# A nanobody against bacterial ribosomal protein uL18

Our target was the bacterial large ribosomal subunit protein uL18: MPTKIEARLKRKNRIRKKLSGTTERPRLTVYKSLKHIYAQVVDDTTGKTLAFASSLSKDLKGQDEGDKKADAKRVGALIAQKCKAANVEAVVFDRNGFPYHGRIAAVADAAREAGLKF

We started from this nanobody, numbered sequentially along its chain: QVQLQESGGGLVQAGGSLRLSCTYSGQTSNIIYVGWFRQAPGKERETVATIFFADGYAQYADAVKGRFTISRDNAKDTVYLEMNSLKPEDTAVYYCASSQYISSDRGRMNWGQGTQVTVSS

Here is the predicted structure of the unmutated complex.
Amino acid sequence: MPTKIEARLKRKNRIRKKLSGTTERPRLTVYKSLKHIYAQVVDDTTGKTLAFASSLSKDLKGQDEGDKKADAKRVGALIAQKCKAANVEAVVFDRNGFPYHGRIAAVADAAREAGLKF
Amino acid sequence: QVQLQESGGGLVQAGGSLRLSCTYSGQTSNIIYVGWFRQAPGKERETVATIFFADGYAQYADAVKGRFTISRDNAKDTVYLEMNSLKPEDTAVYYCASSQYISSDRGRMNWGQGTQVTVSS
């Protein structure tokens, strides 16, 4: 039976776990800067990064500077491929406070199209 | 846990240069980026520069662009802040901090203790 202290810690952890992943369903989180987009799949129980992709990869060199949405789609596909290589089939998507549209949605949609479940 | 220790602060005349070092240890394979931050007396702590570990992408505050350079020496587990053309308004305590997430909005960063930089004219 949880005590008052354990209940408070459980509530604190639940608030943080709103955006947390587990070993079985790690957290896919995204970040966008002015020019680039990044995706990270992390096991929040260990803090270990299971997969990482960005628009700075060699596979994206030579693209038009203004085609950031196409870069986001490629990052989404790449993160899903890396998840497959790491035996990660399903994630919890964390949009990191960004609205679900534009480049953020492009990452998510491309990752789903490439087989990542979430 | 990641531990960070800053060094290299001191007193320097305006127009001078200084290099800060941030040595990190512990669970360093989890680091996604390191940032330099500064806090002048009576002001809020502000971001100075960040560097992503995976690709070396660096970002700078407008006030320091062209004068400061952030870099990483992975062999020495150290991130540097090269500060050139220093101005009195650069006077502050400088902190380094690490994040294991590509966004760290929740106070999940690991902070160093800070090093004082004082720029006099």
């Amino acid at each position: 039976m949880p005590t008052k202290i354990e209940a408070r810690l459980k509530r604190k952890n639940r608030i943080r776990k709103k955006l947390s992943g587990t070993t079985e369903r790690p957290r896919l989180t995204v970040y966008k800067s002015l020019k680039h987009i990044y995706a990270q799949v992390v096991d929040d129980t260990t803090g270990k990064t299971l997969a990482f992709a960005s628009s700075l990869s060699k596979d994206l060199k030579g693209q038009d500077e203004g085609d950031k949405k196409a870069d986001a789609k490629r990052v989404g596909a790449l993160i899903a491929q890396k998840c497959k290589a790491a035996n990660v089939e399903a994630v919890v998507f964390d949009r990191n406070g960004f609205p679900y549209h534009g480049r953020i949605a492009a990452v998510a949609d491309a990752a789903r199209e490439a087989g990542l479940k979430f | 846990q990641v531990q960070l220790q800053e060094s290299g602060g001191g007193l320097v005349q305006a127009g001078g240069s200084l290099r800060l070092s941030c040595t990190y240890s512990g669970q360093t394979s989890n680091i996604i980026y390191v940032g330099w931050f500064r806090q002048a007396p009576g002001k809020e702590r502000e971001t100075v520069a960040t560097i992503f570990f995976a690709d070396g992408y660096a970002q700078y505050a407008d006030a320091v662009k062209g004068r400061f350079t952030i870099s990483r020496d992975n062999a020495k587990d150290t991130v540097y802040l090269e500060m050139n053309s220093l101005k009195p308004e650069d006077t502050a305590v400088y902190y380094c901090a690490s994040s294991q997430y590509i966004s760290s909005d929740r106070g999940r960063m690991n902070w160093g203790q800070g090093t004082q930089v004082t720029v006099s004219s």

Every structure and outcome here reflects how a computer model saw the interface, and none was measured in a lab.

## The strand face and its edge

Our first candidate changed the binder's Ala54 to Tyr, in CDR2, and Ile102 to Leu, in CDR3. It was predicted to bind better than the starting design. Leu102 kept isoleucine's contacts with the target's Thr29, Val30, Tyr31, Tyr38, Ala39 and Gln40, including a backbone hydrogen bond to Gln40, and also reached target Phe52. Tyr54 still touched that phenylalanine and added target Ser54. The pose shifted, and the binder's Ile32, Asp55 and Gln100 gained contacts, so we could credit neither mutation alone. Both entered the parent sequence, our best design so far.

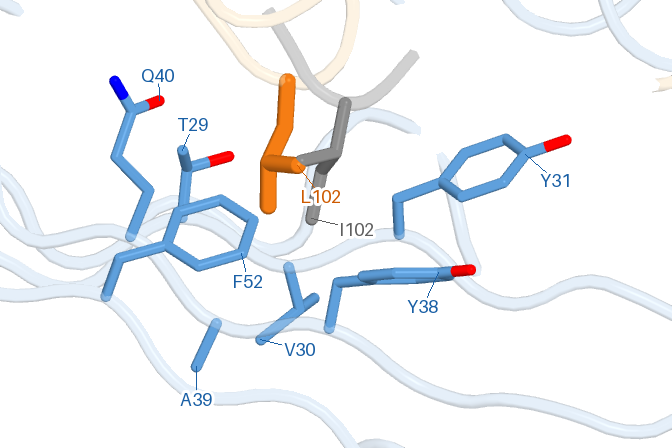
Ile102 to Leu, with the old side chain gray, the new one orange and target residues, including Tyr31, Tyr38, Gln40 and Phe52, blue. Here and below, any dashes link polar atoms that lie close in one sampled model; a bond that most other predictions lack is treated as absent in the text.

Once we changed the binder's Tyr101 to Ala, in CDR3, the predicted interaction was severely undermined. The tyrosine had rested against target Val42, and with only a methyl group in its place, the nanobody found no reliable docking position. We kept Tyr101.

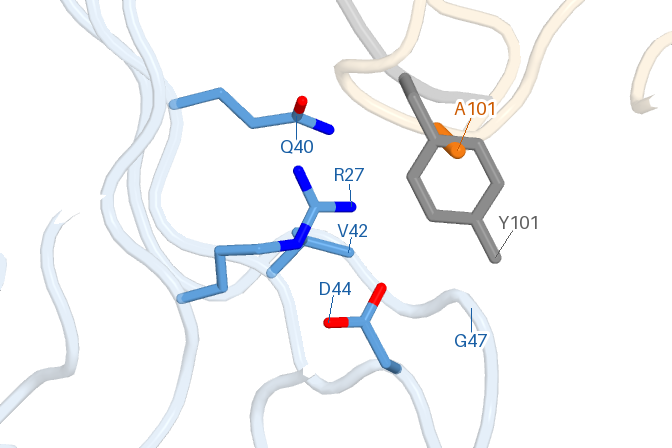
Tyr101 to Ala, laid onto the parent's pose, with target Arg27, Gln40, Val42, Asp44 and Gly47.

What about the binder's Tyr101 to Gln? The predicted hold was far looser, and the placement was again uncertain. Glutamine offered more length than alanine, but no broad nonpolar face, which was probably what suited target Val42. Tyrosine stayed.

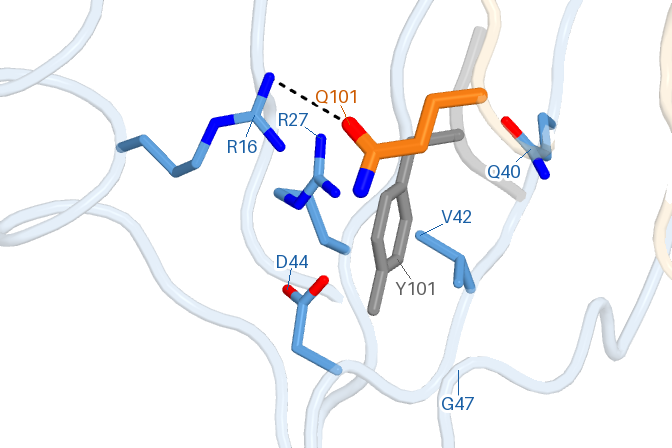
Tyr101 to Gln, with target residues including Arg27, Gln40, Val42 and Asp44.

Changing the binder's own Phe52 to Met, in CDR2, gave a likely better binder than the parent. Phenylalanine had touched target Tyr31 and Tyr38, whereas methionine retained only Tyr38, and binder Ser103 lost a backbone hydrogen bond to target Lys12. Those losses did not explain the gain, though a flexible nonpolar chain may have fitted more easily than a rigid ring. Met52 joined the parent sequence.

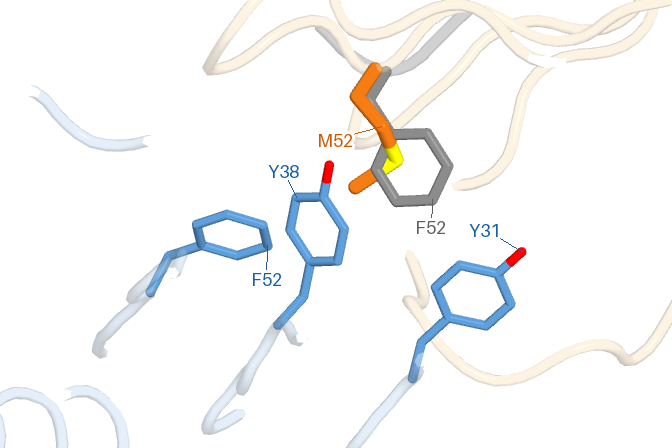
Binder Phe52 to Met, with the target's Tyr31, Tyr38 and Phe52.

## CDR3 and the surface around Arg27

Next we changed the binder's Ser103 to Tyr, Ser104 to Thr and Arg108 to Trp, all in CDR3. The predicted interaction was weakened. Tyr103 traded a hydrogen bond to target Arg27 for one to the backbone of Val30, and lay against Val30, Tyr31, Asn96 and Phe98. But Thr104 lost serine's backbone hydrogen bond to target Asn96, Trp108 lost arginine's salt bridge with target Asp44, and neither found a stable partner.

The pose also moved, with contacts gained and lost elsewhere. One well-connected ring evidently did not guarantee a better interface, and we kept the parent.

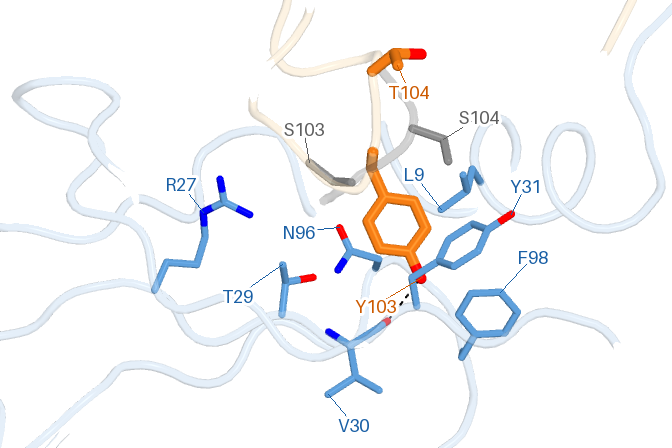
Ser103 to Tyr and Ser104 to Thr, with target residues including Arg27, Val30, Tyr31, Asn96 and Phe98.

We then tried Tyr54 to Ala, Tyr101 to Arg and Arg108 to Glu in the binder. The modelled grip was far looser, with no dependable pose. In the parent, Tyr54 had touched target Phe52, Tyr101 had met Val42 and Gly47, and Arg108 had paired with Asp44 while sitting near the like-charged Arg27. Losing Tyr101 was a plausible cause, given its single mutations, but we could not separate the three changes. None was retained.

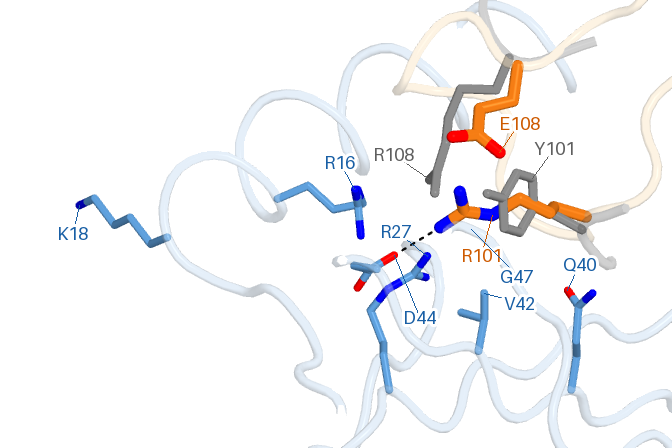
Tyr101 to Arg and Arg108 to Glu, with target residues including Arg27, Val42, Asp44 and Gly47.

Another candidate combined the binder's Tyr54 to Glu, Ser104 to Arg and Arg108 to Leu, and it was expected to bind better than the parent. Glu54 still touched target Phe52. Arg104 exchanged serine's backbone hydrogen bond to target Asn96 for both a hydrogen bond and packing with Tyr31. Leu108 gave up the salt bridge to target Asp44, but removed a positive charge near Arg27 and settled against Ile15 and Leu19, natural partners for a nonpolar side chain.

Binder Tyr101 now reached target Leu19 too, although some packing on Gly47 and the hydrogen bond from binder Ser103 to Arg27 disappeared. We carried all three mutations forward, without knowing each one's share.

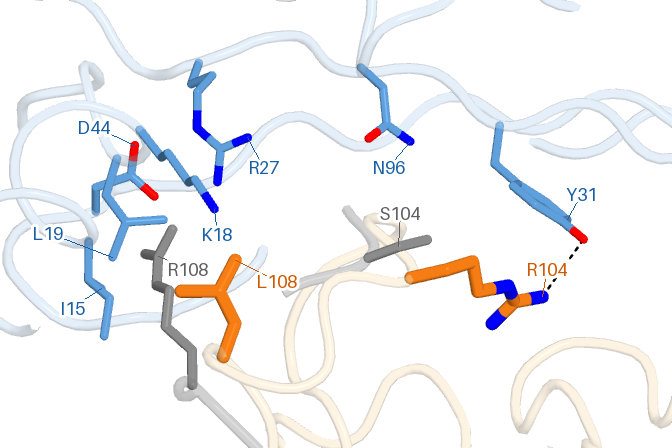
Arg108 to Leu and Ser104 to Arg, with target residues including Ile15, Leu19, Arg27 and Tyr31.

## Beside the target's Tyr31

Once the binder's Arg104 became Ile, the predicted interaction was undermined. The hydrogen bond and packing with target Tyr31 both vanished, leaving a glancing contact with Asn96. Isoleucine was shorter and had no polar group to offer. We kept arginine.

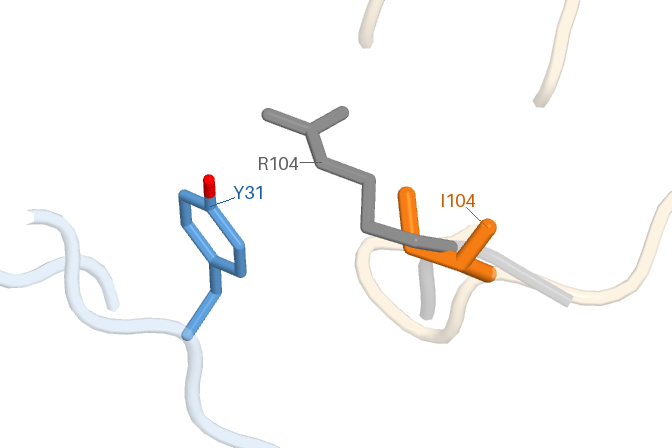
Arg104 to Ile, with target Tyr31.

We also tried the binder's Arg104 to Ala, and the computed hold was looser. Alanine made no lasting contact where arginine had engaged target Tyr31. This suggested that the arginine side chain itself contributed, and it stayed.

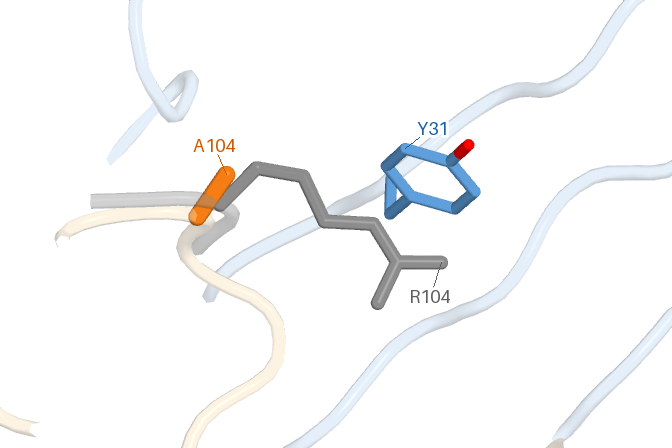
Arg104 to Ala, with target Tyr31.

Changing the binder's Arg104 to Tyr gave a likely poorer binder than the parent. The new ring did lie against target Tyr31, but the hydrogen bond was gone. Packing alone was apparently insufficient, and arginine's long reach with a charged, hydrogen-bonding tip seemed the better match. The parent stood.

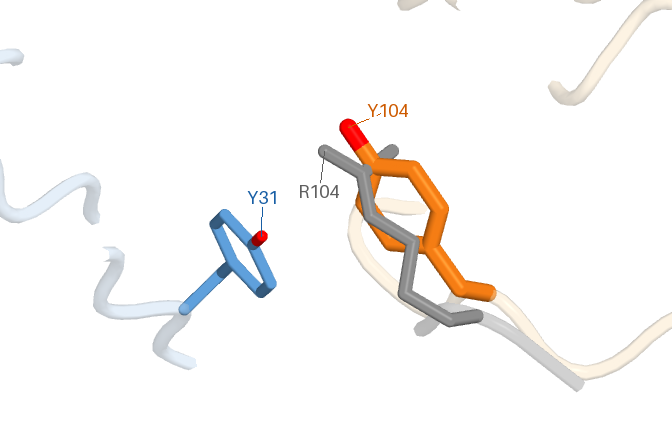
Arg104 to Tyr, with target Tyr31.

## CDR2 and the surface around Tyr38

With the binder's Met52 to Glu, Tyr57 to Lys and Arg104 to Glu made together, the predicted interaction was badly undermined. No convincing arrangement of the complex emerged. Met52 had rested on target Tyr38, Tyr57 on Ser33, His36 and Leu56, and Arg104 on Tyr31. Charging two packing residues and reversing a third's charge could each have hurt, and we adopted none of them.

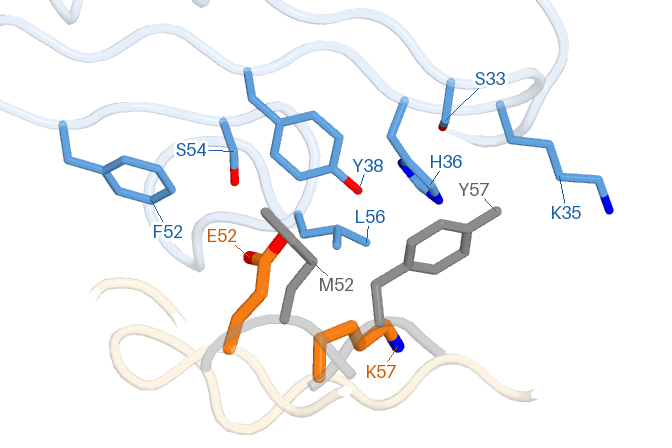
Tyr57 to Lys and Met52 to Glu, with target residues including Ser33, His36, Tyr38 and Leu56.

Then came the binder's Asn30 to Tyr in CDR1, Asp55 to Thr in CDR2 and Ser103 to Ile in CDR3. The predicted hold was much looser. Tyr30 and Ile103 turned faint contacts into packing, against target Gly47 and Lys48 and against Asn96, respectively. Thr55, however, kept only target Leu56, losing aspartate's hydrogen bonds to Tyr38 and Ser54 and its packing on Tyr38.

Binder Leu102 also lost target Phe52, while binder Met52 gained it. The missing hydrogen bonds perhaps outweighed the added packing, though Asp55 was not tested alone. We stayed with the parent.

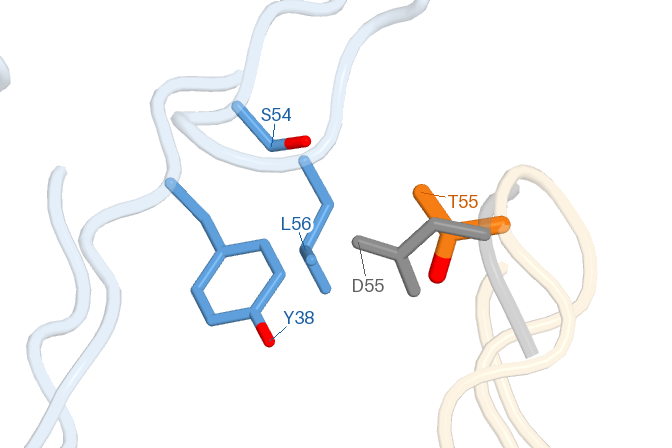
Asp55 to Thr, with target Tyr38, Ser54 and Leu56.

## Across the strands and their neighbors

Changing the binder's Tyr101 to Ile and Leu102 to Ile gave a likely far poorer binder. Ile101 lost tyrosine's packing on target Leu19 and Val42, and only grazed Arg27, Gln40 and Asp44. Ile102 kept the backbone hydrogen bond to target Gln40, but its packing shrank to Thr29, Tyr31 and Tyr38. Binder Gln100 also lost its hydrogen bond to the backbone of target Gly47. Both replacements were nonpolar, so shape and reach probably mattered too. We retained neither.

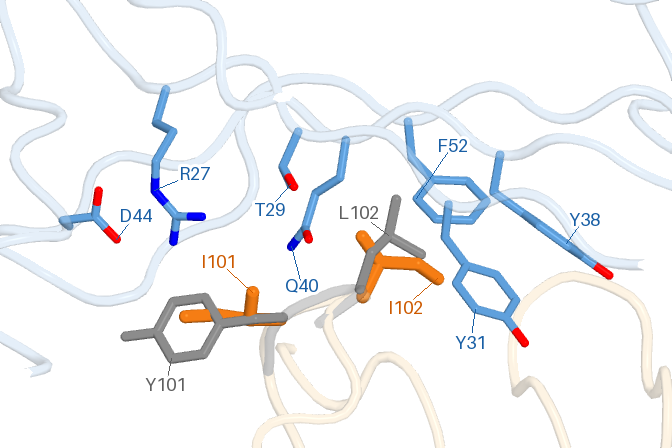
Leu102 to Ile and Tyr101 to Ile, with target residues including Thr29, Tyr31, Tyr38 and Gln40.

Once the binder's Met52 alone became Glu, the modelled interaction was greatly weakened. Methionine had packed against target Tyr38, whereas glutamate merely brushed Tyr38, Phe52 and Leu56. Binder Asp55 also lost its hold on target Tyr38, and binder Ile32 its packing on Gln40. A carboxylate probably sat poorly on this largely nonpolar patch, and this mutation could by itself have accounted for much of the earlier triple mutant's decline. Met52 stayed.

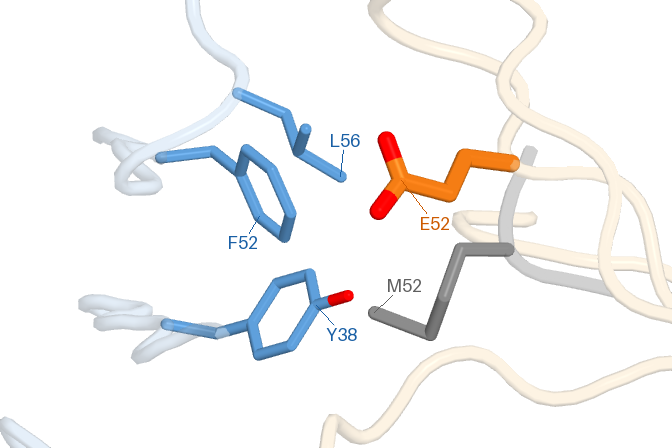
Binder Met52 to Glu, with the target's Tyr38, Phe52 and Leu56.

We tried the binder's Asn30 to Arg together with Leu102 to Asn. The expected grip was far looser, and the nanobody could not be placed with confidence. Asn30 had only skimmed target Gly47 and Lys48, while Leu102 had spanned the strand face from Thr29 to Phe52. A polar amide in that central spot was the likelier problem, although arginine near Lys48 might have added repulsion. We kept the parent.

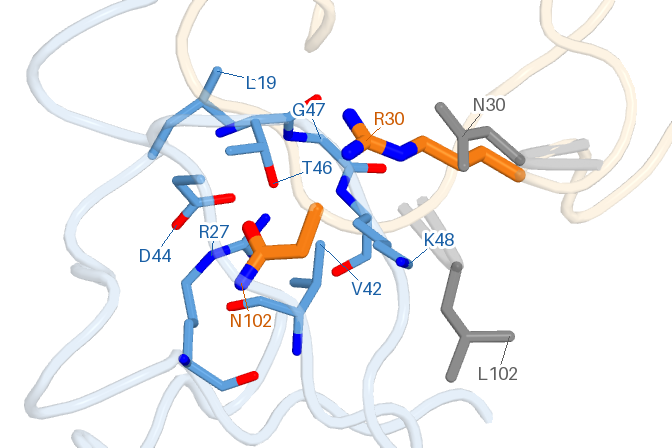
Leu102 to Asn and Asn30 to Arg, laid onto the parent's pose, with target residues including Val42, Gly47 and Lys48.

Combining the binder's Tyr57 to Glu, Leu102 to Ile and Leu108 to Glu gave a likely much poorer binder. Glu57 kept target Leu56 but lost Ser33 and His36. Ile102 preserved leucine's contacts except for target Ala39. Glu108 formed a salt bridge with target Arg16 but left Ile15 and Leu19. Binder Tyr101 lost target Leu19 as well, and binder Asp105 lost its salt bridge with Lys18. The new ion pair apparently could not repay those losses, and the parent was unchanged.

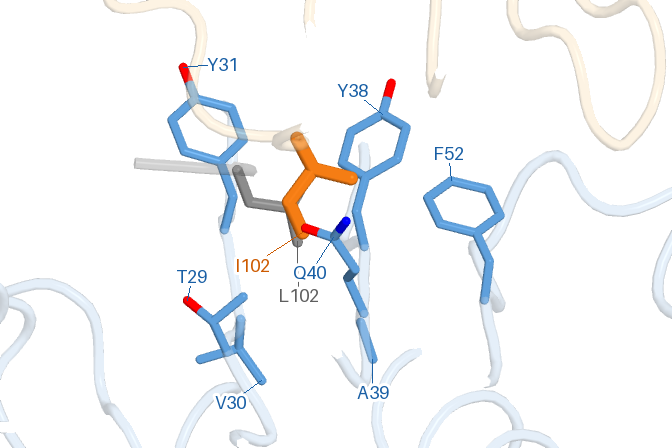
Leu102 to Ile, with target residues including Tyr31, Tyr38, Ala39, Gln40 and Phe52.

## The whole interface

Our best design overall carried Phe52 to Met, Ala54 to Glu, Ile102 to Leu, Ser104 to Arg and Arg108 to Leu. It was predicted to bind far better than the starting nanobody, with a confidently modelled interface.

Its sequence was: QVQLQESGGGLVQAGGSLRLSCTYSGQTSNIIYVGWFRQAPGKERETVATIMFEDGYAQYADAVKGRFTISRDNAKDTVYLEMNSLKPEDTAVYYCASSQYLSRDRGLMNWGQGTQVTVSS

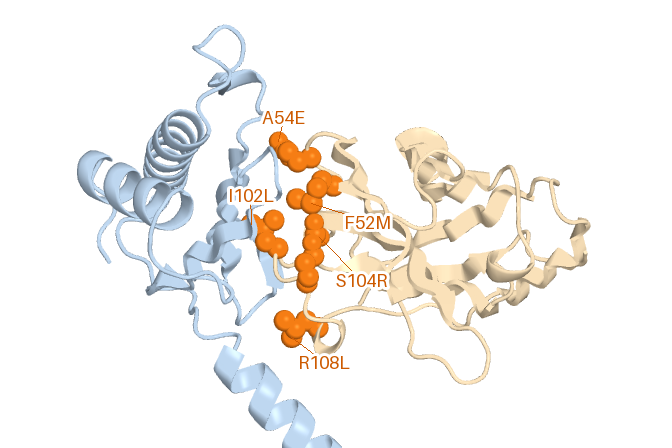
The whole final complex, with the target pale blue, the binder pale orange and side chains that differ from the start as orange spheres.

So what did this target want? The predictions favored a CDR3 laid across its strands, with binder Gln100 and Leu102 making backbone hydrogen bonds to target Gln40, and the leucine covering the surface around Tyr31, Tyr38 and Phe52. They favored a large aromatic residue at binder position 101, against target Val42 and Leu19, and arginine at 104 to both pack and hydrogen-bond with Tyr31. With evidence only from combined mutations, they also favored nonpolar Leu108 against target Ile15 and Leu19, near the salt bridge from binder Asp105 to target Lys18.

In CDR2, they favored flexible, nonpolar Met52 against target Tyr38. Less directly, they supported keeping binder Asp55 for hydrogen bonds to target Tyr38 and Ser54, and binder Tyr57 to cover Ser33, His36 and Leu56. Binder position 54 appeared more tolerant.

The predictions most clearly disfavored a negative charge at binder position 52, alanine or glutamine at 101, and replacements at 104 that lost the hydrogen bond to target Tyr31. More tentatively, they argued against a polar residue at 102, and against trading established contacts for new packing or a lone salt bridge elsewhere.